# Mutating a minibinder against a bacterial methylated-DNA–protein-cysteine methyltransferase

The target was a bacterial methylated-DNA–protein-cysteine methyltransferase.

Target sequence: MDLLLDEVESPLGVMLLAAGGGAVHGLDFADCAPRLRTLLEARYGAVTLRSAADPHGLSGRLRSYWRGDLGALSGVPVEPGGTPFQRRVWAEVQRIPPGATRSYGEVAASLGQPSASRAVGLANGRNPVCLVIPCHRVVGARGDLTGYAGGIERKRWLLAHEGASGEAGERLVRH

Starting binder: MKFTKKELELIIRALERRIKATEEYIEEFKGNPGQSESGRRDLKETKEELNEYKRELRKVEAA

Co-folded model of the target and the binder:
């Protein structure tokens, strides 16, 4: 599989954007590159990443998001792969707008599987296209952060950036 | 999995930045034991990854 790779600066570090056929196949922070590459190789087998500037305008949309245009990632095409269950989870997570959060249990309930919150958490943690599939917006039932593949400090920062930092951000820092 | 020298340097720089950000998180949440302990766990794991990639870089530079 041949994908185009761009490096995008952010307040949280450099991000790696892997694109093909007008869609994002992978998006993650550079320190997570080994995990991203593992996920792409599991999906496609051999993967070649070729450097390209702003493939399909996708890096430009990501830069707009970082500058505060929180709607800039709306409708960005994704090709995340994954199991049918993972794709259902990621589709529900994509419906969470900036400034809002949902619990793992609420996502499970919306899938018609209210007892599947642990499985939702596992699927959320395997998200290959962060920000566009906004796994940082899924939190514990009391608003606790519980974890994030890119680091809990990034999850806190992203929620604050999106305007969820007021009451939600303060609740997320509780015991 | 094999990384180029340039890729290893990018990963290492990103991990070093993340360590600083995680240290700031731990300090910010020192009054919240659950959140500060989660930050300490992330910090330990990030430092371990950094050491591993620094070893990989030394191997690539020695070749």
């Amino acid at each position: 599989m041949d994908l185009l790779l761009d490096e995008v600066e952010s307040p949280l570090g450099v991000m790696l954007l892997a694109a093909g056929g007008g869609a994002v196949h992978g998006l993650d922070f550079a320190d997570c590159a080994p995990r991203l590459r593992t996920l792409l190789e599991a999906r496609y087998g051999a993967v070649t990443l070729r450097s390209a500037a702003d493939p399909h305008g996708l890096s430009g949309r990501l830069r707009s998001y970082w500058r505060g245009d929180l709607g800039a990632l709306s409708g960005v095409p994704v090709e995340p792969g994954g199991t049918p269950f993972q794709r259902r989870v990621w589709a529900e997570v994509q419906r969470i707008p900036p400034g809002a959060t949902r619990s793992y249990g609420e996502v499970a309930a919306s899938l018609g599987q209210p007892s599947a919150s642990r499985a939702v958490g596992l699927a959320n943690g395997r998200n290959p296209v962060c920000l566009v599939i906004p796994c940082h917006r899924v939190v514990g039932a009391r608003g606790d952060l519980t974890g994030y593949a890119g680091g809990i400090e990034r999850k806190r920062w992203l929620l604050a950036h999106e305007g969820a930092s007021g009451e939600a951000g303060e609740r997320l820092v509780r015991h | 999995m094999k990384f180029t020298k340039k890729e290893l340097e990018l990963i290492i720089r990103a991990l070093e930045r993340r360590i600083k950000a995680t240290e700031e998180y731990i300090e910010e949440f020192k009054g919240n034991p659950g959140q500060s302990e989660s930050g300490r766990r992330d910090l330990k794991e990030t430092k371990e990854e950094l050491n591993e990639y620094k070893r990989e870089l030394r191997k690539v530079e020695a070749a």

None of these binders was made or assayed, so every structure and binding effect is a prediction.

## The first helix and its flanks

Round 1 paired I11M with R17K in the binder's first helix, and the modelled interaction got weaker. Ile11 had rested against target Ala33 and Pro34, while Arg17 grazed target Gly13 and Val14. The variant could not be placed reliably, and neither mutation could be blamed alone. The starting sequence remained the working design.

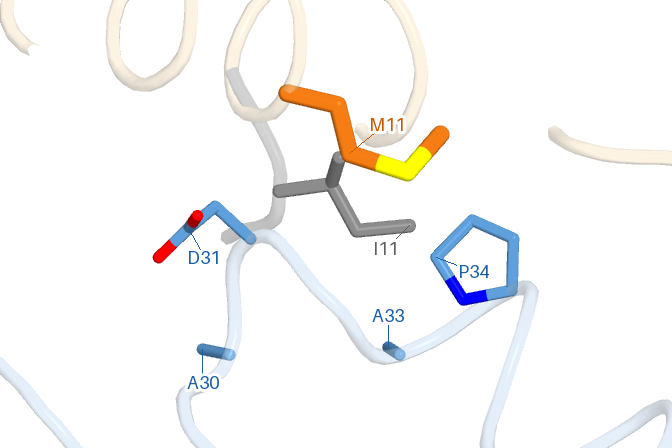
I11M beside target Ala33 and Pro34, with the old side chain in gray, the new one in orange and target residues in blue. Dashes in these pictures mark polar contacts in a single prediction; the description keeps to bonds found in a majority of the models.

Round 2 combined L15A in the first helix with Q35D in the second, making the modelled interaction much stronger. Leu15 had leaned on target Asp31, which alanine hardly reached. Gln35 had only brushed target Leu145, Ile152 and Leu172, whereas Asp35 formed a salt bridge with target Arg156, displacing binder Glu28 as its partner. Binder Ser38 also settled against target Ile152. The new charge pair or the removal of a greasy group beside an acid may have helped, but the two effects were not separated. Both mutations entered the working design.

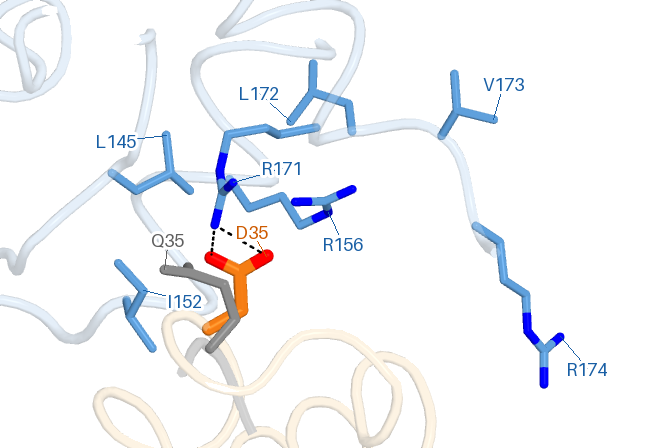
Q35D with target Leu145, Ile152, Arg156 and Leu172.

With L10K in round 3, the modelled interaction became much weaker. Leu10, on the first helix, had lain against target Ala30, and the lysine variant had no dependable placement. A charged amine probably made a poor substitute on this small nonpolar patch.

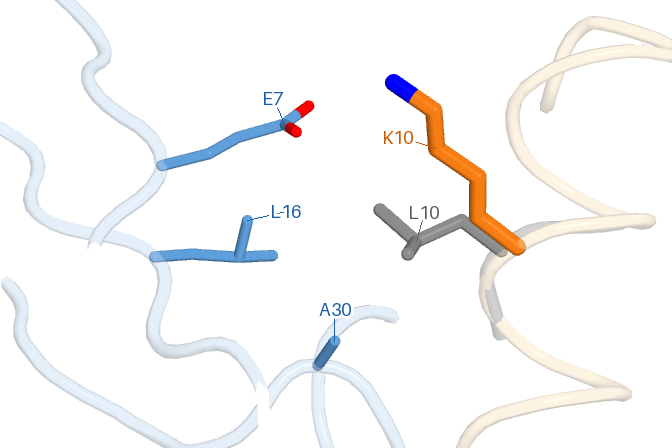
L10K overlaid on the earlier design's pose, with target Glu7, Leu16 and Ala30.

Round 4 tried D42N in the second helix, which sharply weakened the modelled interaction. Asp42 had hydrogen-bonded to the backbone of target Ile152; with asparagine, the binder's position was uncertain. The two side chains are nearly the same size, which suggested that this site needed the carboxylate, a particularly good acceptor for a backbone NH.

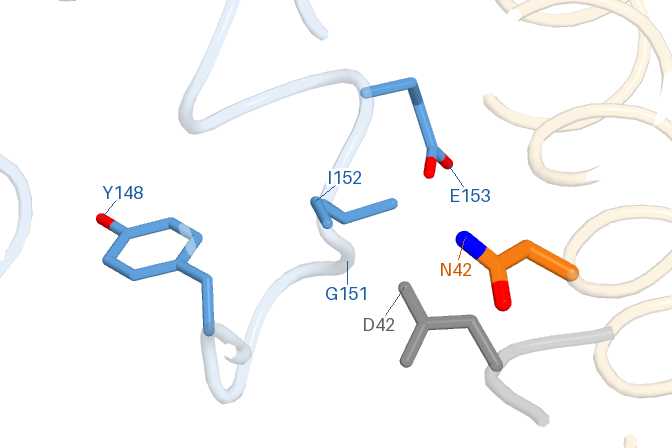
D42N beside target Gly151, Ile152 and Glu153.

F3R, in round 5, left the modelled interaction far weaker. From the binder's N-terminal loop, Phe3 had covered target Pro34 and Arg37. No convincing complex emerged for the variant, but a plausible reading was that it gave up a flat packing surface and brought a positive charge close to the target's arginine.

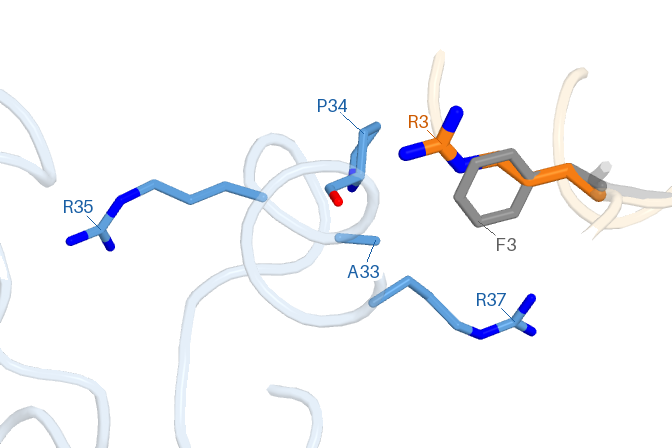
F3R superimposed on the earlier design's pose, with target Pro34 and Arg37.

Round 6 introduced A15R, and the modelled interaction weakened greatly. Ala15 had just reached target Asp31. Although arginine might have paired with that acid, the variant found no well-defined position. Alanine had also replaced leucine in the round 2 gain, so limited room seemed a reasonable explanation.

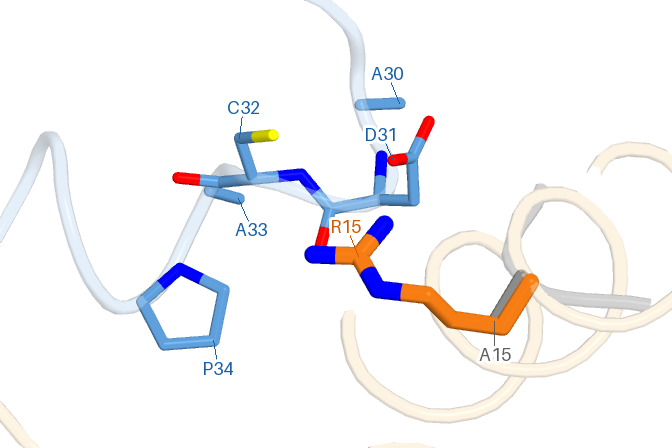
A15R laid onto the earlier design's pose, with target Ala30 through Pro34.

In round 7, R17K alone gave a weaker modelled interaction. Arg17 had lain against Gly13 in a target loop, while lysine held no consistent contact. The broad guanidinium group may have suited the exposed backbone at this glycine better than a small amine did.

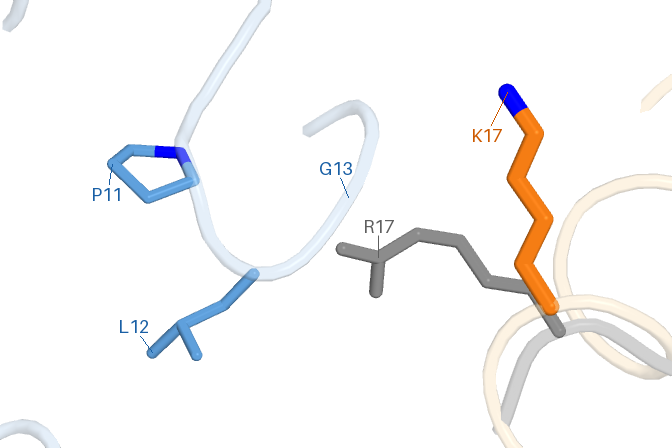
R17K beside target Pro11, Leu12 and Gly13.

Round 8 made the mutation I11L, and the modelled interaction was much weaker. The fit of Ile11 against target Ala33 and Pro34 gave way to an unreliable placement, as it had in the variant carrying methionine. All three residues are hydrophobic, so isoleucine's branching near the backbone probably mattered.

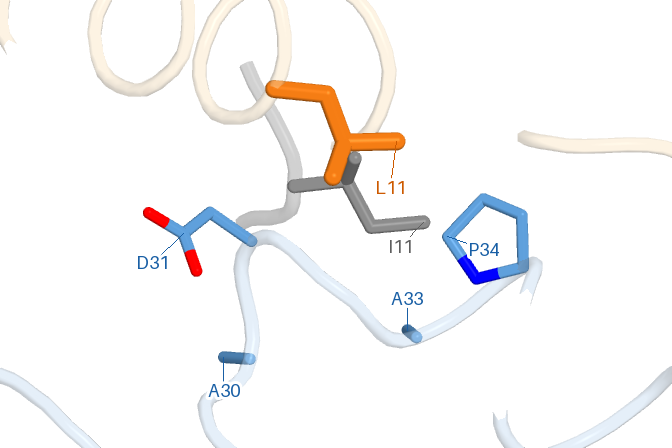
I11L with target Ala30, Asp31, Ala33 and Pro34.

## The second helix and the target's strands

D35S, in round 9, weakened the modelled interaction. The salt bridge from Asp35 to target Arg156 disappeared, and serine merely skimmed target Leu172. New contacts elsewhere, including a hydrogen bond from binder Arg17 to the backbone of target Ser10, did not compensate. This suggested that the aspartate was useful in its own right.

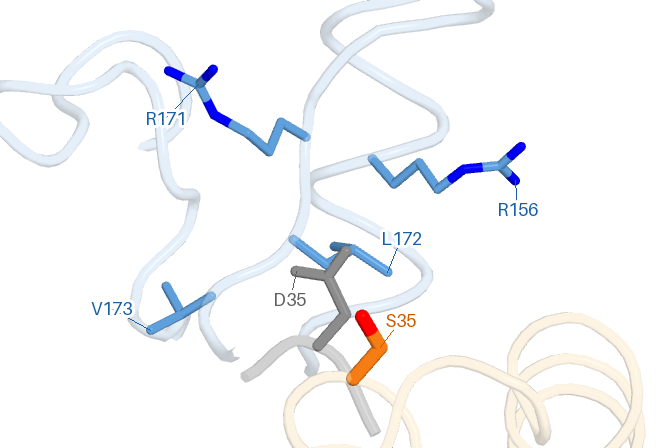
D35S with target Arg156 and Leu172.

Round 10 brought E49H to the second helix, and the modelled interaction got stronger. Neither glutamate nor histidine kept a steady contact with the target, so the contacts did not explain the gain. His49 was carried forward in the working design.

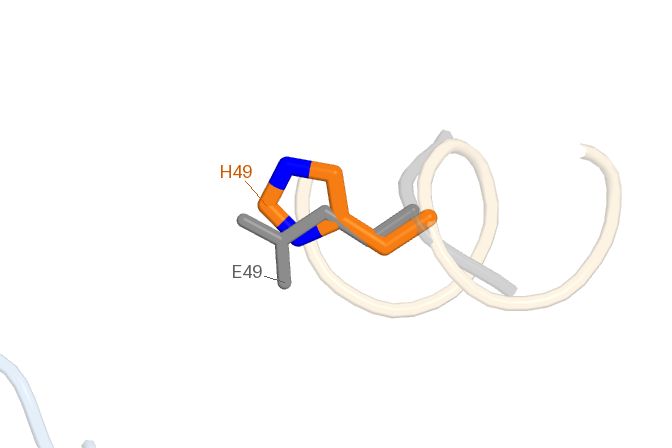
E49H, with no target residue near enough to be drawn.

Round 11 joined E7V with L10R in the first helix; the result was a weaker modelled interaction. Binder Glu7 had formed a salt bridge with target Arg37, whereas valine only grazed the target's Leu5 and Glu7. Leu10 had rested on target Ala30, while Arg10 lay against target Val14 and formed salt bridges with the target's Glu7 and Glu9. Binder Met1 gained backbone hydrogen bonds to target Arg37 and Glu41, but binder Phe3 and Ile11 both left target Pro34. The new pairings apparently failed to repay these losses, though neither mutation was isolated.

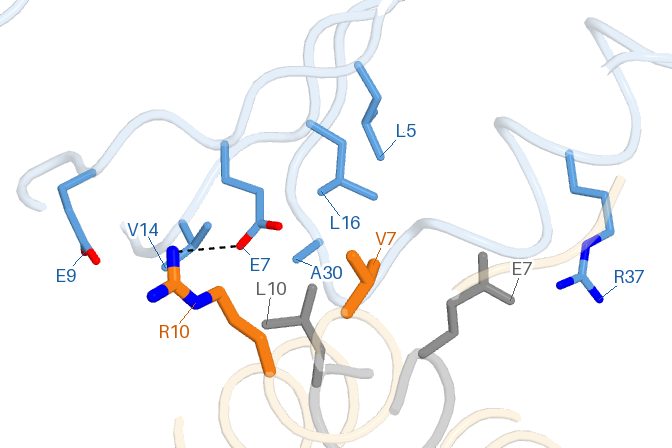
E7V and L10R with target Leu5, Glu7, Glu9, Val14, Ala30 and Arg37.

## Around target Asp31 and Thr146 to Arg156

After S38V in round 12, the modelled interaction was essentially unchanged. Valine kept serine's contact from the second helix to target Ile152 and added target Thr146. Meanwhile, binder Asp42 lost its packing against target Gly151 and sat near the like charge of target Glu153. These effects may have cancelled, and the working design kept Ser38.

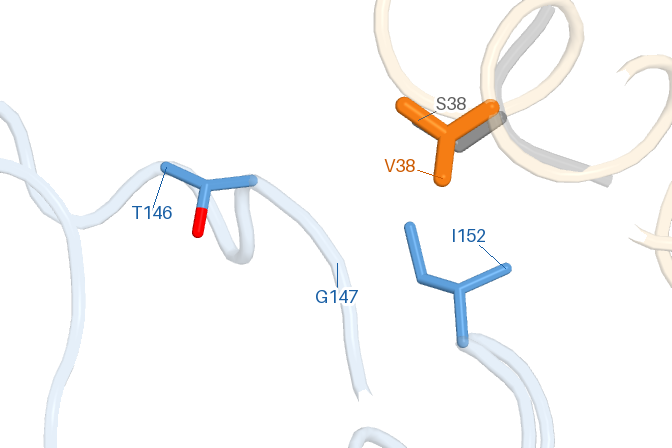
S38V beside target Thr146, Gly147 and Ile152.

Round 13 tested A21Y in the first helix, which made the modelled interaction much weaker. Ala21 had sat against target Glu153, but tyrosine reached to target Leu12. Binder Arg17 and Arg18 gained salt bridges to target Glu9 and Glu153, respectively, yet binder Arg18 came off target Gly150 and binder Asp42 off target Gly151. The bulky ring probably prevented a close approach to this glycine-containing loop.

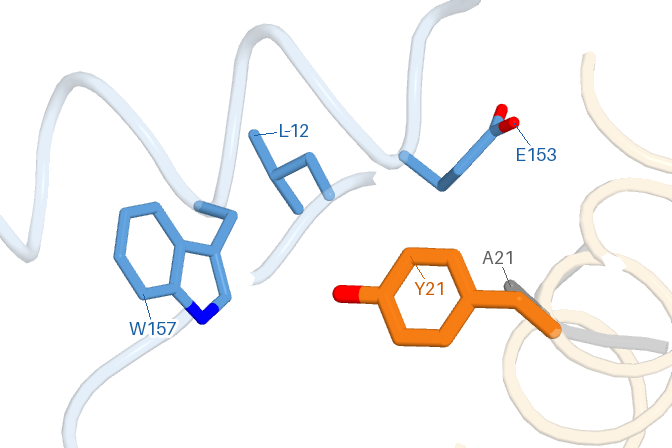
A21Y with target Leu12, Glu153 and Trp157.

I11W and R18V came together in round 14, and the modelled interaction weakened severely. Ile11 had fitted against target Ala33 and Pro34, while Arg18, on the same helix, had formed a salt bridge with target Asp31 and touched target Gly150. The variant's placement was unresolved. Crowding by tryptophan, loss of arginine's charge and reach, or both could have been responsible.

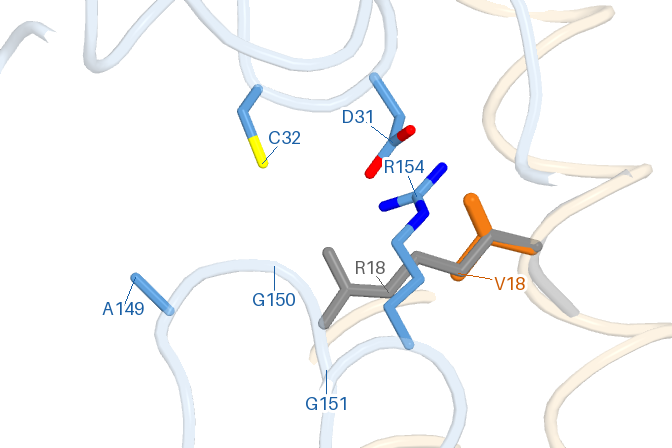
R18V overlaid on the earlier design's pose, with target Asp31, Gly150 and Arg154.

In round 15, D42Q produced a weaker modelled interaction. Asp42 had touched target Gly151 and hydrogen-bonded to the backbone of target Ile152; glutamine bonded to the Gly151 backbone instead. The binder shifted, and although its Met1 gained contacts, its Phe3, Glu7 and Leu10 lost theirs with target Pro34, Arg37 and Ala30, respectively. With both neutral amides faring worse, a short acidic side chain looked best suited to holding this alignment.

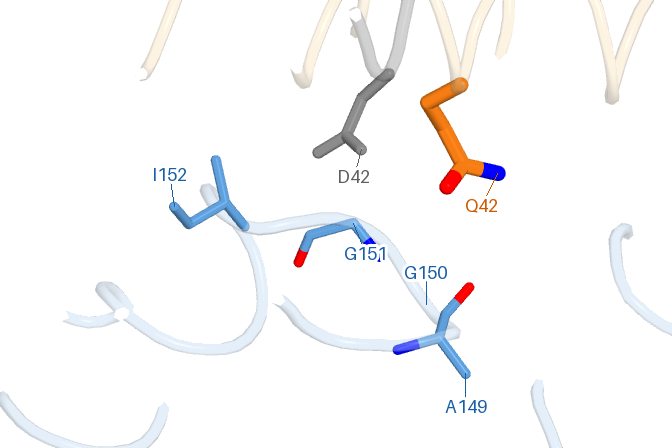
D42Q beside target Ala149 through Ile152.

Round 16 tried F29Y in the loop between the binder's helices, with no appreciable change in the modelled interaction. Either ring lay against target Arg156, and the hydroxyl seemed to add little. Phe29 stayed.

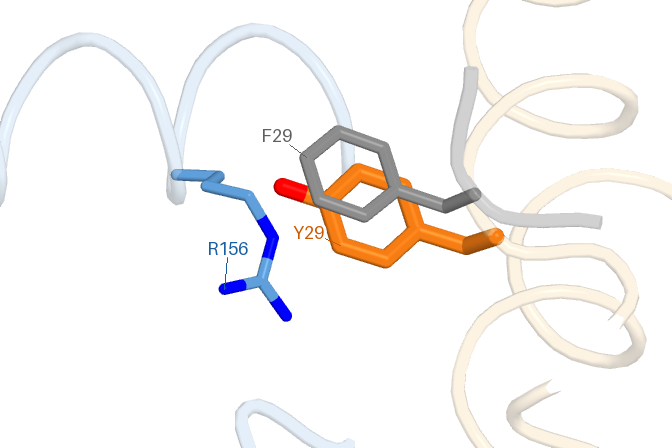
F29Y with target Arg156.

Y25F, in round 17, strengthened the modelled interaction. This first-helix ring still covered target Ile152, Glu153 and Arg156, although tyrosine's hydrogen bond to Arg156 was gone. Binder Asp35 exchanged its salt bridge with that arginine for packing against target Leu145 and Ile152, and binder Asp42 lost contact with target Gly151. Removing the hydroxyl may have let the region settle into a better fit, with neither polar link to Arg156 being essential. Phe25 joined the working design.

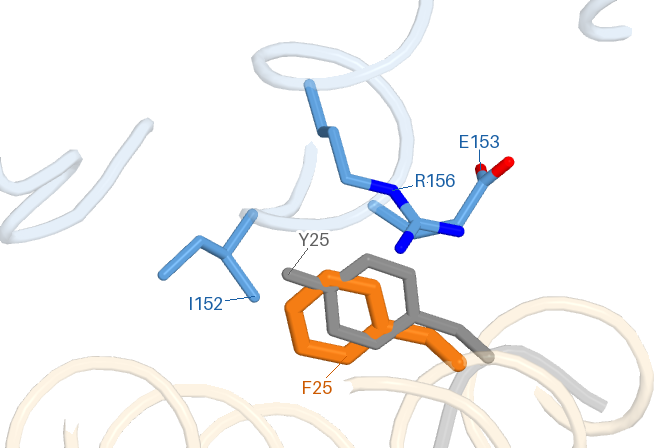
Y25F with target Ile152, Glu153 and Arg156.

Round 18 introduced R18Q, and the modelled interaction became far weaker. Despite the nearby positive charge of target Arg154, binder Arg18 had spanned target Asp31 and Gly150, forming a salt bridge with the acid. The glutamine variant could not be positioned with any certainty. As with the variant carrying valine here, losing a long, positive side chain was a likely cause.

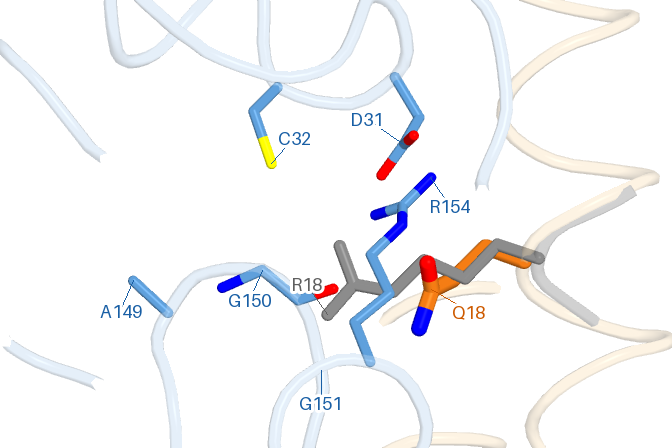
R18Q superimposed on the earlier design's pose, with target Asp31, Gly150 and Arg154.

Round 19 combined F29Y with Y53F in the second helix, giving a weaker modelled interaction. Both rings kept their partners, target Arg156 and Pro34, respectively. Elsewhere, binder Ile11 left target Pro34 and binder Arg18 left target Gly150, while new salt bridges linked binder Arg18 to target Glu153 and binder Glu28 to target Arg156. The earlier neutrality of F29Y pointed toward Y53F, but only tentatively, because that comparison had preceded Y25F.

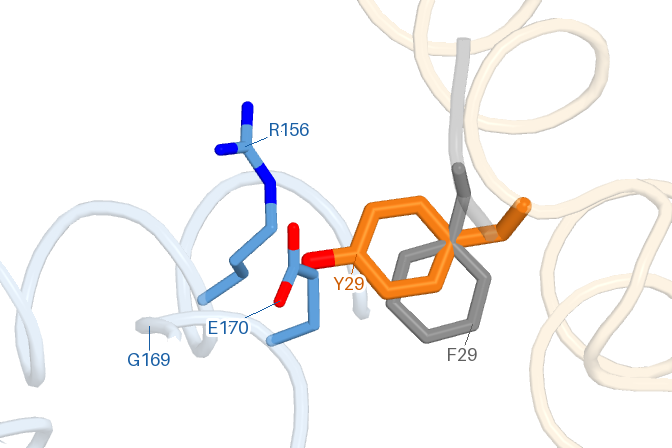
F29Y with target Arg156, Gly169 and Glu170.

## The whole interface

The best design was the one from round 17, carrying L15A, Y25F, Q35D and E49H. Its modelled interaction was much stronger than that of the starting binder, and its interface was predicted with confidence.

Final binder: MKFTKKELELIIRAAERRIKATEEFIEEFKGNPGDSESGRRDLKETKEHLNEYKRELRKVEAA

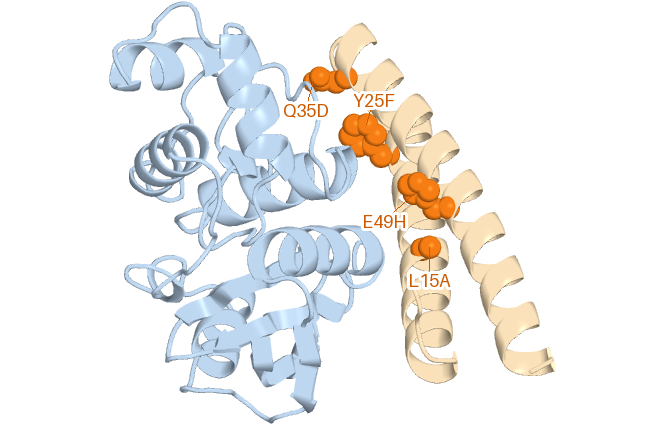
The final complex, with the target in pale blue, the binder in pale orange and side chains that differ from the start as orange spheres.

Around target Ala30 to Arg37, the predictions favored closely fitted nonpolar groups on the binder: Leu10 on Val14 and Ala30, Ile11 on Ala33 and Pro34, and the rings of Phe3 and Tyr53 on Pro34. Complementary charges flanked this patch, with binder Glu7 meeting target Arg37 and binder Arg18 meeting target Asp31. Arginine was also preferred to lysine at binder position 17, against target Gly13.

Along target Leu145 to Arg156, they favored phenylalanine at binder position 25 and accepted either phenylalanine or tyrosine at 29 as a single change. Aspartate was preferred at binder position 35, where it ended up hydrogen-bonded to the backbone of target Leu145 and Thr146. It was also preferred at 42, although that residue's earlier backbone bond was not among the final contacts. Histidine at 49 helped for no visible reason.

The predictions argued against bulk at binder positions 15 and 21, positive charge at 3 and 10, reshaping Ile11, and neutralizing Arg18 or Asp42. Extra salt bridges were no reliable guide: variants that gained them while losing packing against target Pro34 or Gly150 had weaker modelled interactions.